Designing a nanobody against a DUF1566 domain-containing protein

The nanobody covers a surface where a helix lies beside a stretch of loop and strand on its target, a DUF1566 domain-containing protein from Paracoccaceae. The patch is largely nonpolar, with exposed backbone in the loop and an arginine on the helix.

Target sequence: MLLARKPFKKLNDYKAIVCAFAFLAPSTHAVSANSSKTYFSKGPVAVDVMEGLEWMRCSIGQVWSDETCVGEPMQLHYAAISVVLERTLASSGEGWRLPTRKELIALIETNDEPPMINAKYFPATYAGSYWTADKNRFLANGHWVVNFYTGHSYGRAANTQSFAIRLVKDR

Starting nanobody: DVQLQASGGGSVQAGGSLRLSCVASQNVDDFLFVGWYRQVPGSQRERVALIVSDIASYAGSVEGRFTISRDNAKNSIYLQMNNLKPEDSAVYYCRAYDFLEYWGQGTQVTVSS

Folding the sequences together gives this model.
């Protein structure tokens, strides 16, 4: 029997909430021009009910701890992705996969500063490129990535480059 | 419960070699990746070497001098460190990752000029 996936611990270690932001006067906020998408939070997983998807909230290489993602995102060559997916299936018993380009683009949100993602649901996202499952049909060995520093996708990534990974699964 | 035990640290002169060992309580192939990190007091831990299956990667500062390897029969991960420099002095930690992280207790490496 394979080692069962250990549940993520919810650590209630008291980070002092700095309530230095008592607004006694009218606040002038930058008003977001875009609607933020919401997810159903299920610990380390963000559930997109509308699209029937479950997202890992942390990038591969990070650990879910204290309602956030700690550690550095691991950046891997394209060839290593199949090993990551195979071991993830063996470890979790669940069909986690690379997102499509369209799915990963749907996580993009415009912010005042990178990363261009809703950090409430995807904290500590790497402000750079993430692999997608999509190949560029107009370029041999070209792959689509989504860059969360720029908020755009790019179709000319080569197999020899290293990028971050966020996994998704179908509900 | 996964445990990692690191050993093999010590003091050497610049240009010397050391071999670090890390013994896991389970088969190393059960993890998504394993690696070695180091930390100088007052700094964050930095990645030194990483291995996923048969694919190794290294920090630029150690590439060509350090080699990560594993021996699954012994549940062990190794770091061969050659041509050591004073800036390699740090506490070295082995890490295993499978959506949870597991760290060894650390082993001190001190390189004298």
């Amino acid at each position: 029997m394979l080692l069962a996936r250990k549940p993520f611990k919810k650590l209630n270690d008291y980070k002092a909430i700095v309530c230095a932001f008592a607004f006694l006067a009218p606040s002038t906020h930058a008003v977001s021009a875009n609607s933020s998408k919401t997810y159903f939070s299920k610990g380390p997983v963000a559930v997109d009910v509308m699209e029937g998807l479950e997202w890992m909230r942390c990038s591969i290489g990070q650990v879910w701890s204290d309602e956030t993602c700690v550690g550095e995102p691991m950046q891997l060559h394209y060839a290593a992705i199949s090993v990551v997916l195979e071991r993830t299936l063996a470890s979790s018993g669940e069909g986690w996969r690379l997102p499509t380009r369209k799915e990963l683009i749907a996580l993009i949100e415009t912010n005042d500063e990178p990363p261009m993602i809703n950090a409430k649901y995807f904290p500590a996202t790497y402000a750079g490129s993430y692999w997608t499952a999509d190949k560029n049909r107009f370029l041999a060995n070209g792959h689509w990535v989504v860059n969360f520093y720029t908020g755009h996708s790019y179709g000319r990534a080569a197999n020899t480059q290293s990028f971050a990974i966020r996994l998704v699964k179908d509900r | 419960d996964v445990q990692l035990q690191a050993s093999g640290g010590g003091s050497v002169q610049a240009g010397g070699s050391l071999r670090l060992s890390c013994v896991a309580s389970q088969n190393v192939d059960d993890f998504l990746f394993v690696g070695w990190y180091r930390q100088v007091p007052g700094s964050q831990r930095e990645r030194v070497a990483l291995i996923v299956s048969d694919i190794a990667s290294y920090a630029g500062s150690v590439e060509g001098r350090f080699t990560i390897s594993r021996d699954n029969a012994k549940n062990s991960i190794y770091l061969q460190m050659n041509n050591l420099k004073p800036e390699d002095s740090a506490v070295y930690y082995c890490r295993a990752y499978d959506f949870l992280e597991y760290w060894g207790q650390g082993t001190q490496v001190t390189v004298s000029s």

Residues are numbered sequentially along each chain, without an antibody numbering scheme. All structures and binding effects here are computed, and only experiments could confirm them.

At the start, the nanobody's CDR1 meets target R87, CDR2 lies against target A80 and V83, and CDR3 covers target I60 through V63. Each variant mutates the running best, initially this design, and is compared with it.

With F99W in CDR3, the nanobody is expected to be a much stronger binder. Phenylalanine packs against target M56, I60 and T88; tryptophan keeps M56 and I60 but trades T88 for L167. The larger ring may reach further into this hydrophobic patch. The variant becomes the running best.

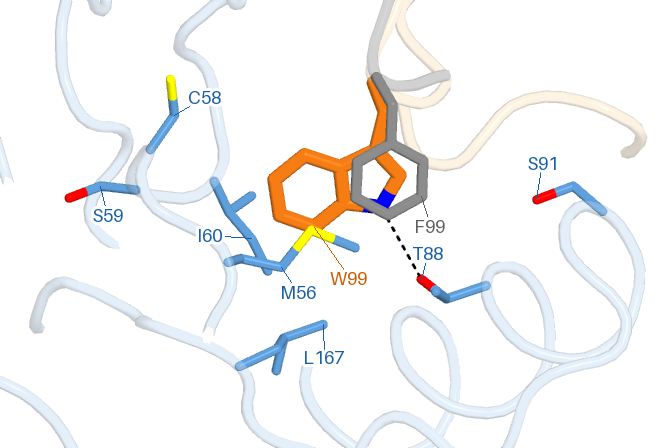
F99W beside target M56, I60, T88 and L167, with the old side chain gray, the new one orange and target residues blue. In every panel, a dashed line is a polar contact in that particular model; the text follows the consensus of the predictions, so the two can differ.

Combining D29Q in CDR1 with Y97A in CDR3 is expected to give a much weaker binder. D29 forms a salt bridge with target R87, while Y97 lies along target I60, G61 and Q62, hydrogen bonding to the backbone of the last two. With both the charge and the ring gone, the variant has no reliably modelled pose. Either loss could be responsible, and neither mutation is kept.

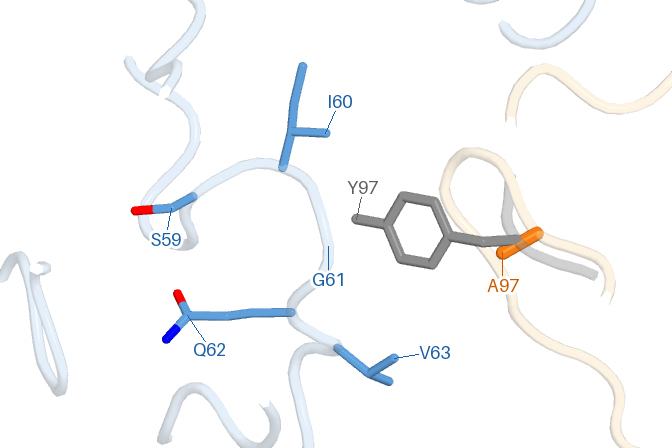
Y97A, overlaid on the earlier pose, near target S59 through V63.

The I55V variant, changed in CDR2, is expected to be a much weaker binder. Isoleucine rests on A79 and A80 of the target helix, whereas valine only grazes target H77. Small alanines present a shallow surface that probably needs the longer side chain. A new salt bridge from nanobody R47 to target E72 does not compensate, so I55 stays.

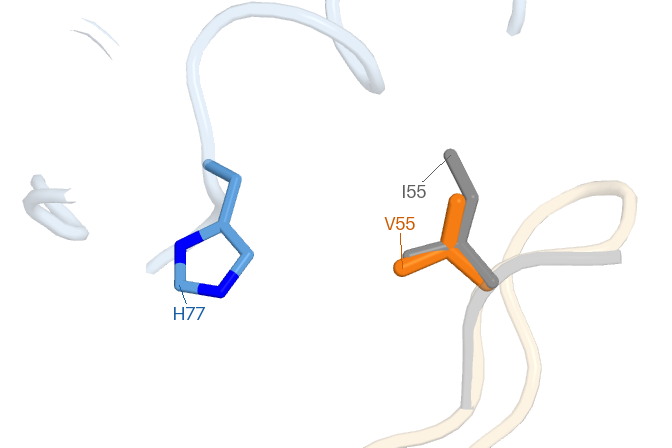
I55V near target H77, with the old binder overlaid on the new pose.

S53G in CDR2, together with the reversal W99F, is expected to make a stronger binder. Serine packs against target V83, while glycine only brushes V83 and R87. F99 regains target T88 in place of L167, and the pose shifts. This new running best differs from the start only by S53G, so glycine accounts for the gain over the start, perhaps by letting the loop settle against the helix. Tryptophan alongside glycine remains untested.

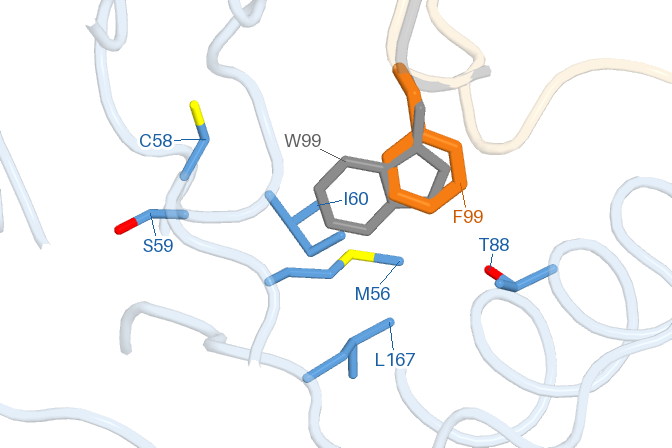
W99F among target M56, I60, T88 and L167.

A much weaker binder is expected from G53T. Threonine packs on target V83, which glycine hardly reaches, but the nanobody moves. Its V52 loses target A80, and its Y97 exchanges target I60 for V63. Together with the serine result, this suggests that a side chain here interferes with seating. Glycine is retained.

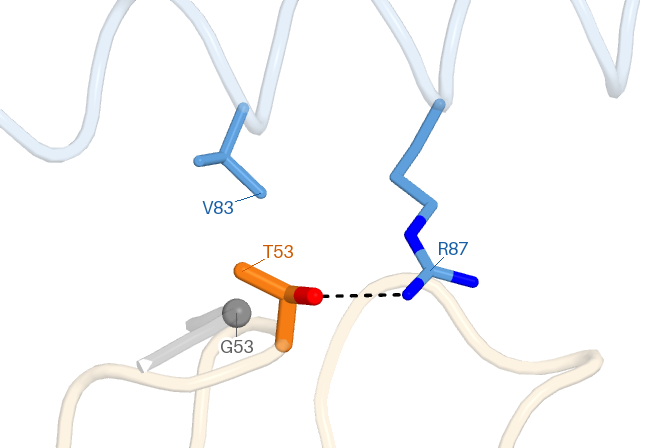
G53T beside target V83 and R87.

R95D, at the base of CDR3, is expected to yield a weaker binder. Arginine hydrogen bonds to the backbone of target G61, whereas the short, negative aspartate cannot donate such a bond and finds no lasting partner. The pose shifts, nanobody E101 loses target V63, and the mutation is dropped.

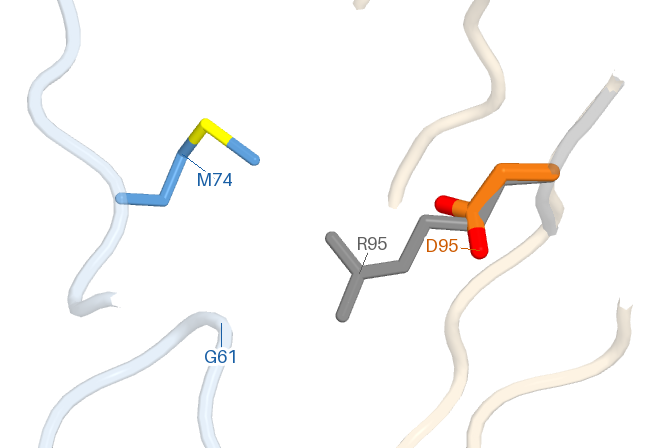
R95D near target G61 and M74.

Making Y97R and L100H together in CDR3 is expected to leave a much weaker binder. Y97 both packs and hydrogen bonds along the target loop, while L100 only skims target V63. The variant cannot be placed with confidence. Losing tyrosine seems the likelier cause, given its contacts, but this pair cannot separate the effects. Both are set aside.

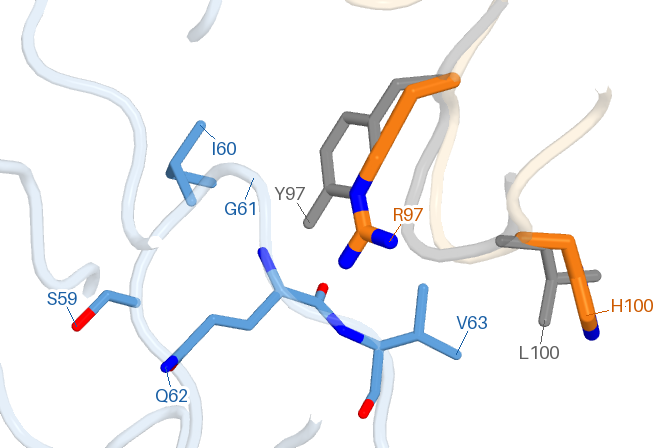
Y97R and L100H, overlaid on the earlier pose, near target S59 through V63.

With F99M, a much weaker binder is expected. Methionine keeps phenylalanine's contacts with target M56 and I60 but loses T88. Both phenylalanine and tryptophan fare well here, so a broad, rigid ring probably fills the site better than a flexible chain. F99 remains.

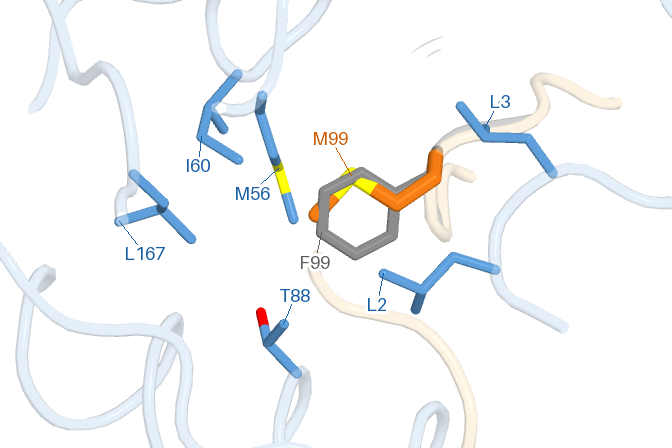
F99M among target M56, I60, T88 and L167.

The R95S variant is expected to be a much weaker binder. Like aspartate, serine loses the hydrogen bond to target G61, and the pose shifts. Nanobody F33 and R47 leave target M74, and V52 leaves target A80, despite new contacts with target V63, E72 and T88. Since a neutral replacement also does poorly, arginine's reach to the backbone probably matters, and it is kept.

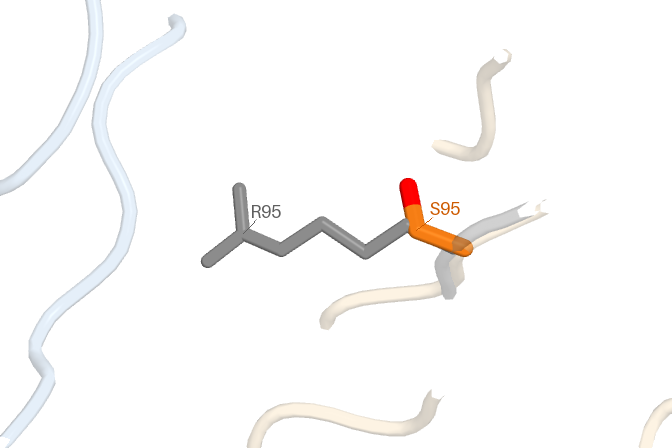
R95S, with the old binder overlaid on the new pose.

In CDR1, F31N is expected to produce a much weaker binder. The hydrogen bond to target R87 survives, as it involves backbone, but the pose changes and nanobody R47 and L50 lose target M74. The ring may support the shape of CDR1, although the contacts do not establish this. The running best keeps F31.

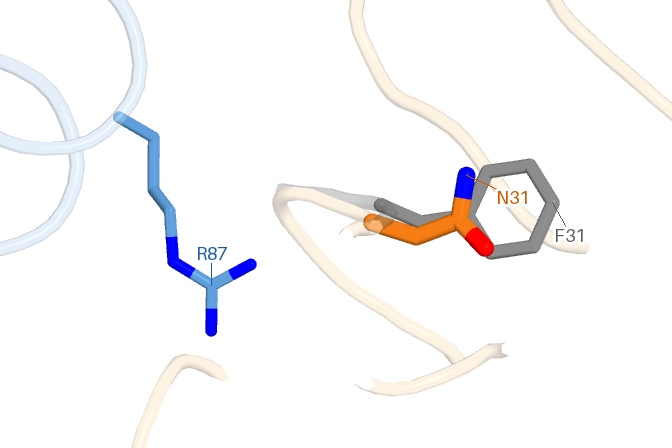
F31N beside target R87, with the old binder overlaid on the new pose.

Introducing E101M in CDR3 is expected to make the nanobody a weaker binder. Both glutamate and methionine pack against target V63, so the contacts do not explain the difference. A more hydrophobic side chain is no automatic gain, even beside a valine, and E101 stays.

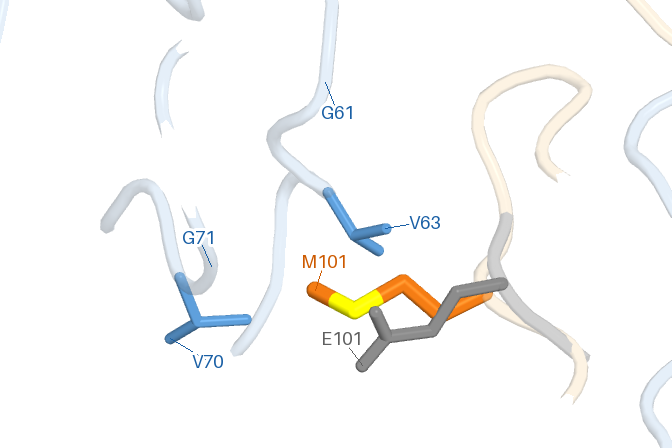
E101M near target G61 and V63, with the old binder overlaid on the new pose.

Y97F is expected to give a much weaker binder. Tyrosine packs and hydrogen bonds along the target loop, but with phenylalanine no dependable pose emerges. Only the hydroxyl is removed, suggesting that this group helps anchor the nanobody, plausibly through the backbone at target G61 and Q62. Tyrosine is retained.

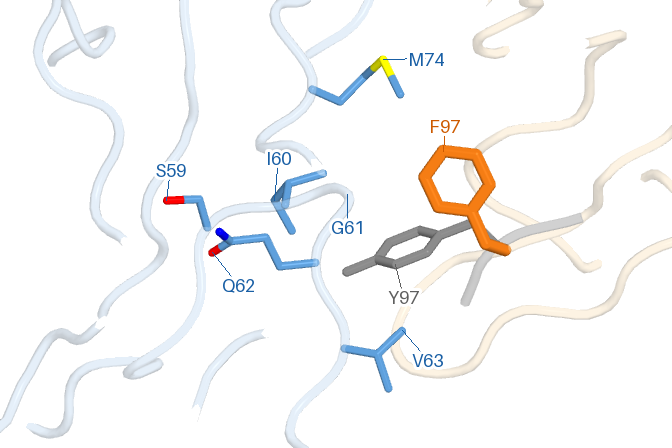
Y97F, overlaid on the earlier pose, near target S59 through V63 and M74.

For Y97L, the expectation is a much weaker binder. Leucine offers neither tyrosine's flat ring against target I60 through Q62 nor its hydroxyl, and the pose is again uncertain. Nonpolar bulk alone appears insufficient, so the running best is unchanged.

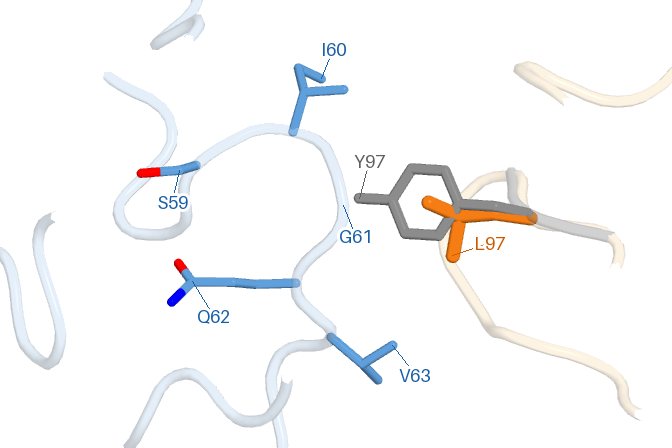
Y97L, overlaid on the earlier pose, near target S59 through V63.

The L32I variant, changed in CDR1, is expected to be a stronger binder. Leucine packs against target V84 and R87, and isoleucine keeps both while adding T88. The two are the same size, so branching nearer the backbone probably fits this face of the helix better. This becomes the running best.

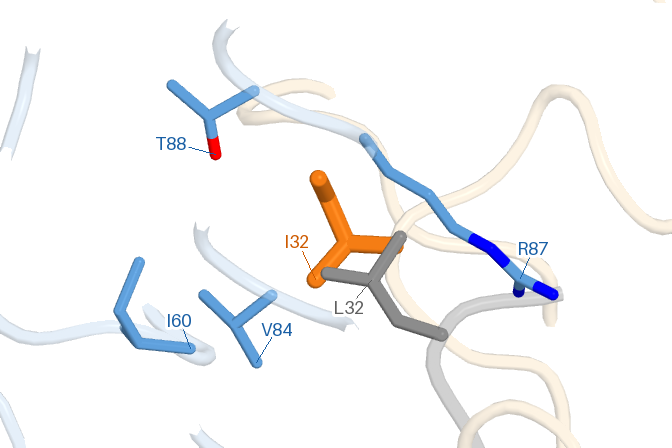
L32I among target I60, V84, R87 and T88.

Pairing D29Y with L50I in CDR2 is expected to give an equally strong binder, or nearly so. Tyrosine gives up aspartate's salt bridge to target R87 but still packs against it and gains a hydrogen bond involving backbone. Isoleucine, like leucine, sits on target M74. The salt bridge may be replaceable, though the two effects could also cancel. Neither mutation is carried forward.

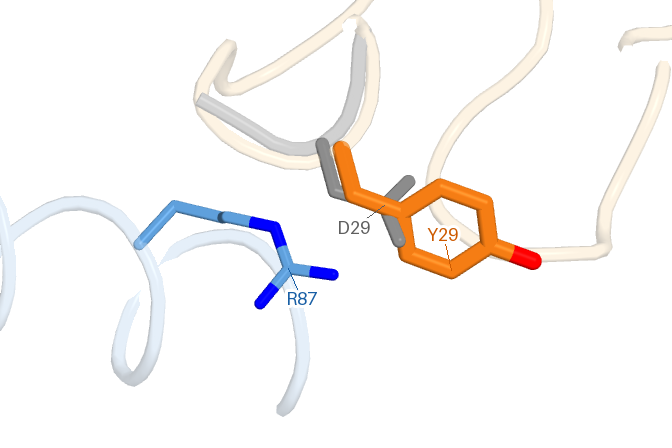
D29Y beside target R87.

F33W in CDR1 combined with F99V is expected to result in a much weaker binder. At position 33, tryptophan keeps target M74 but loses G61. F99 packs against target F8, M56, I60 and T88, whereas valine makes only glancing contact with target M56, Q62 and V63. An underfilled site would agree with the methionine result, but F33W may also contribute. Both are discarded.

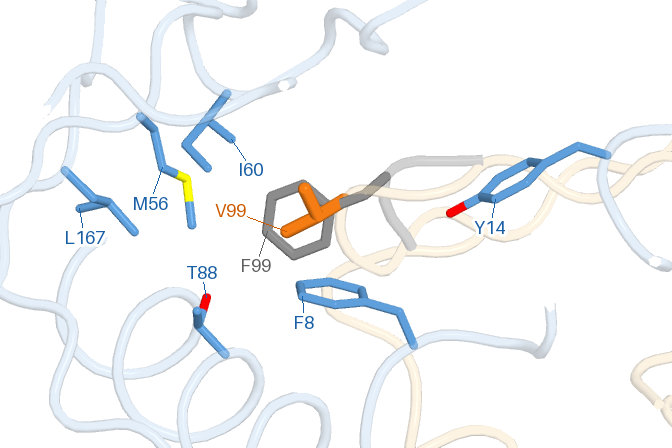
F99V near target F8, M56, I60 and T88.

The overall best design carries L32I and S53G. It has a confidently modelled interface and is expected to be a much stronger binder than the start.

Final nanobody: DVQLQASGGGSVQAGGSLRLSCVASQNVDDFIFVGWYRQVPGSQRERVALIVGDIASYAGSVEGRFTISRDNAKNSIYLQMNNLKPEDSAVYYCRAYDFLEYWGQGTQVTVSS

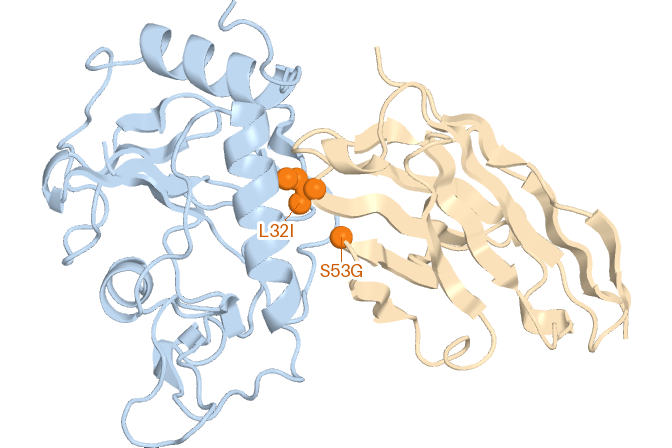
The final complex, with the target pale blue, the nanobody pale orange and the side chains that differ from the start as orange spheres.

Against this target, the predictions favor a CDR3 that supplies both hydrogen bonds and aromatic packing. Nanobody Y97 and R95 engage the exposed backbone around target G61, and phenylalanine or tryptophan at 99 fills the patch at target M56 and I60. Along the target helix, they favor isoleucine at nanobody position 32 against V84, R87 and T88, isoleucine at 55 against A79 and A80, and glycine at 53. Hydrophobic side chains at 33 and 50 cover target M74, and F31 and E101 are preferred to the replacements tried. The changes to avoid are removing the hydroxyl at 97, shortening 95 or 55, losing the ring at 99 or 31, and adding bulk at 53.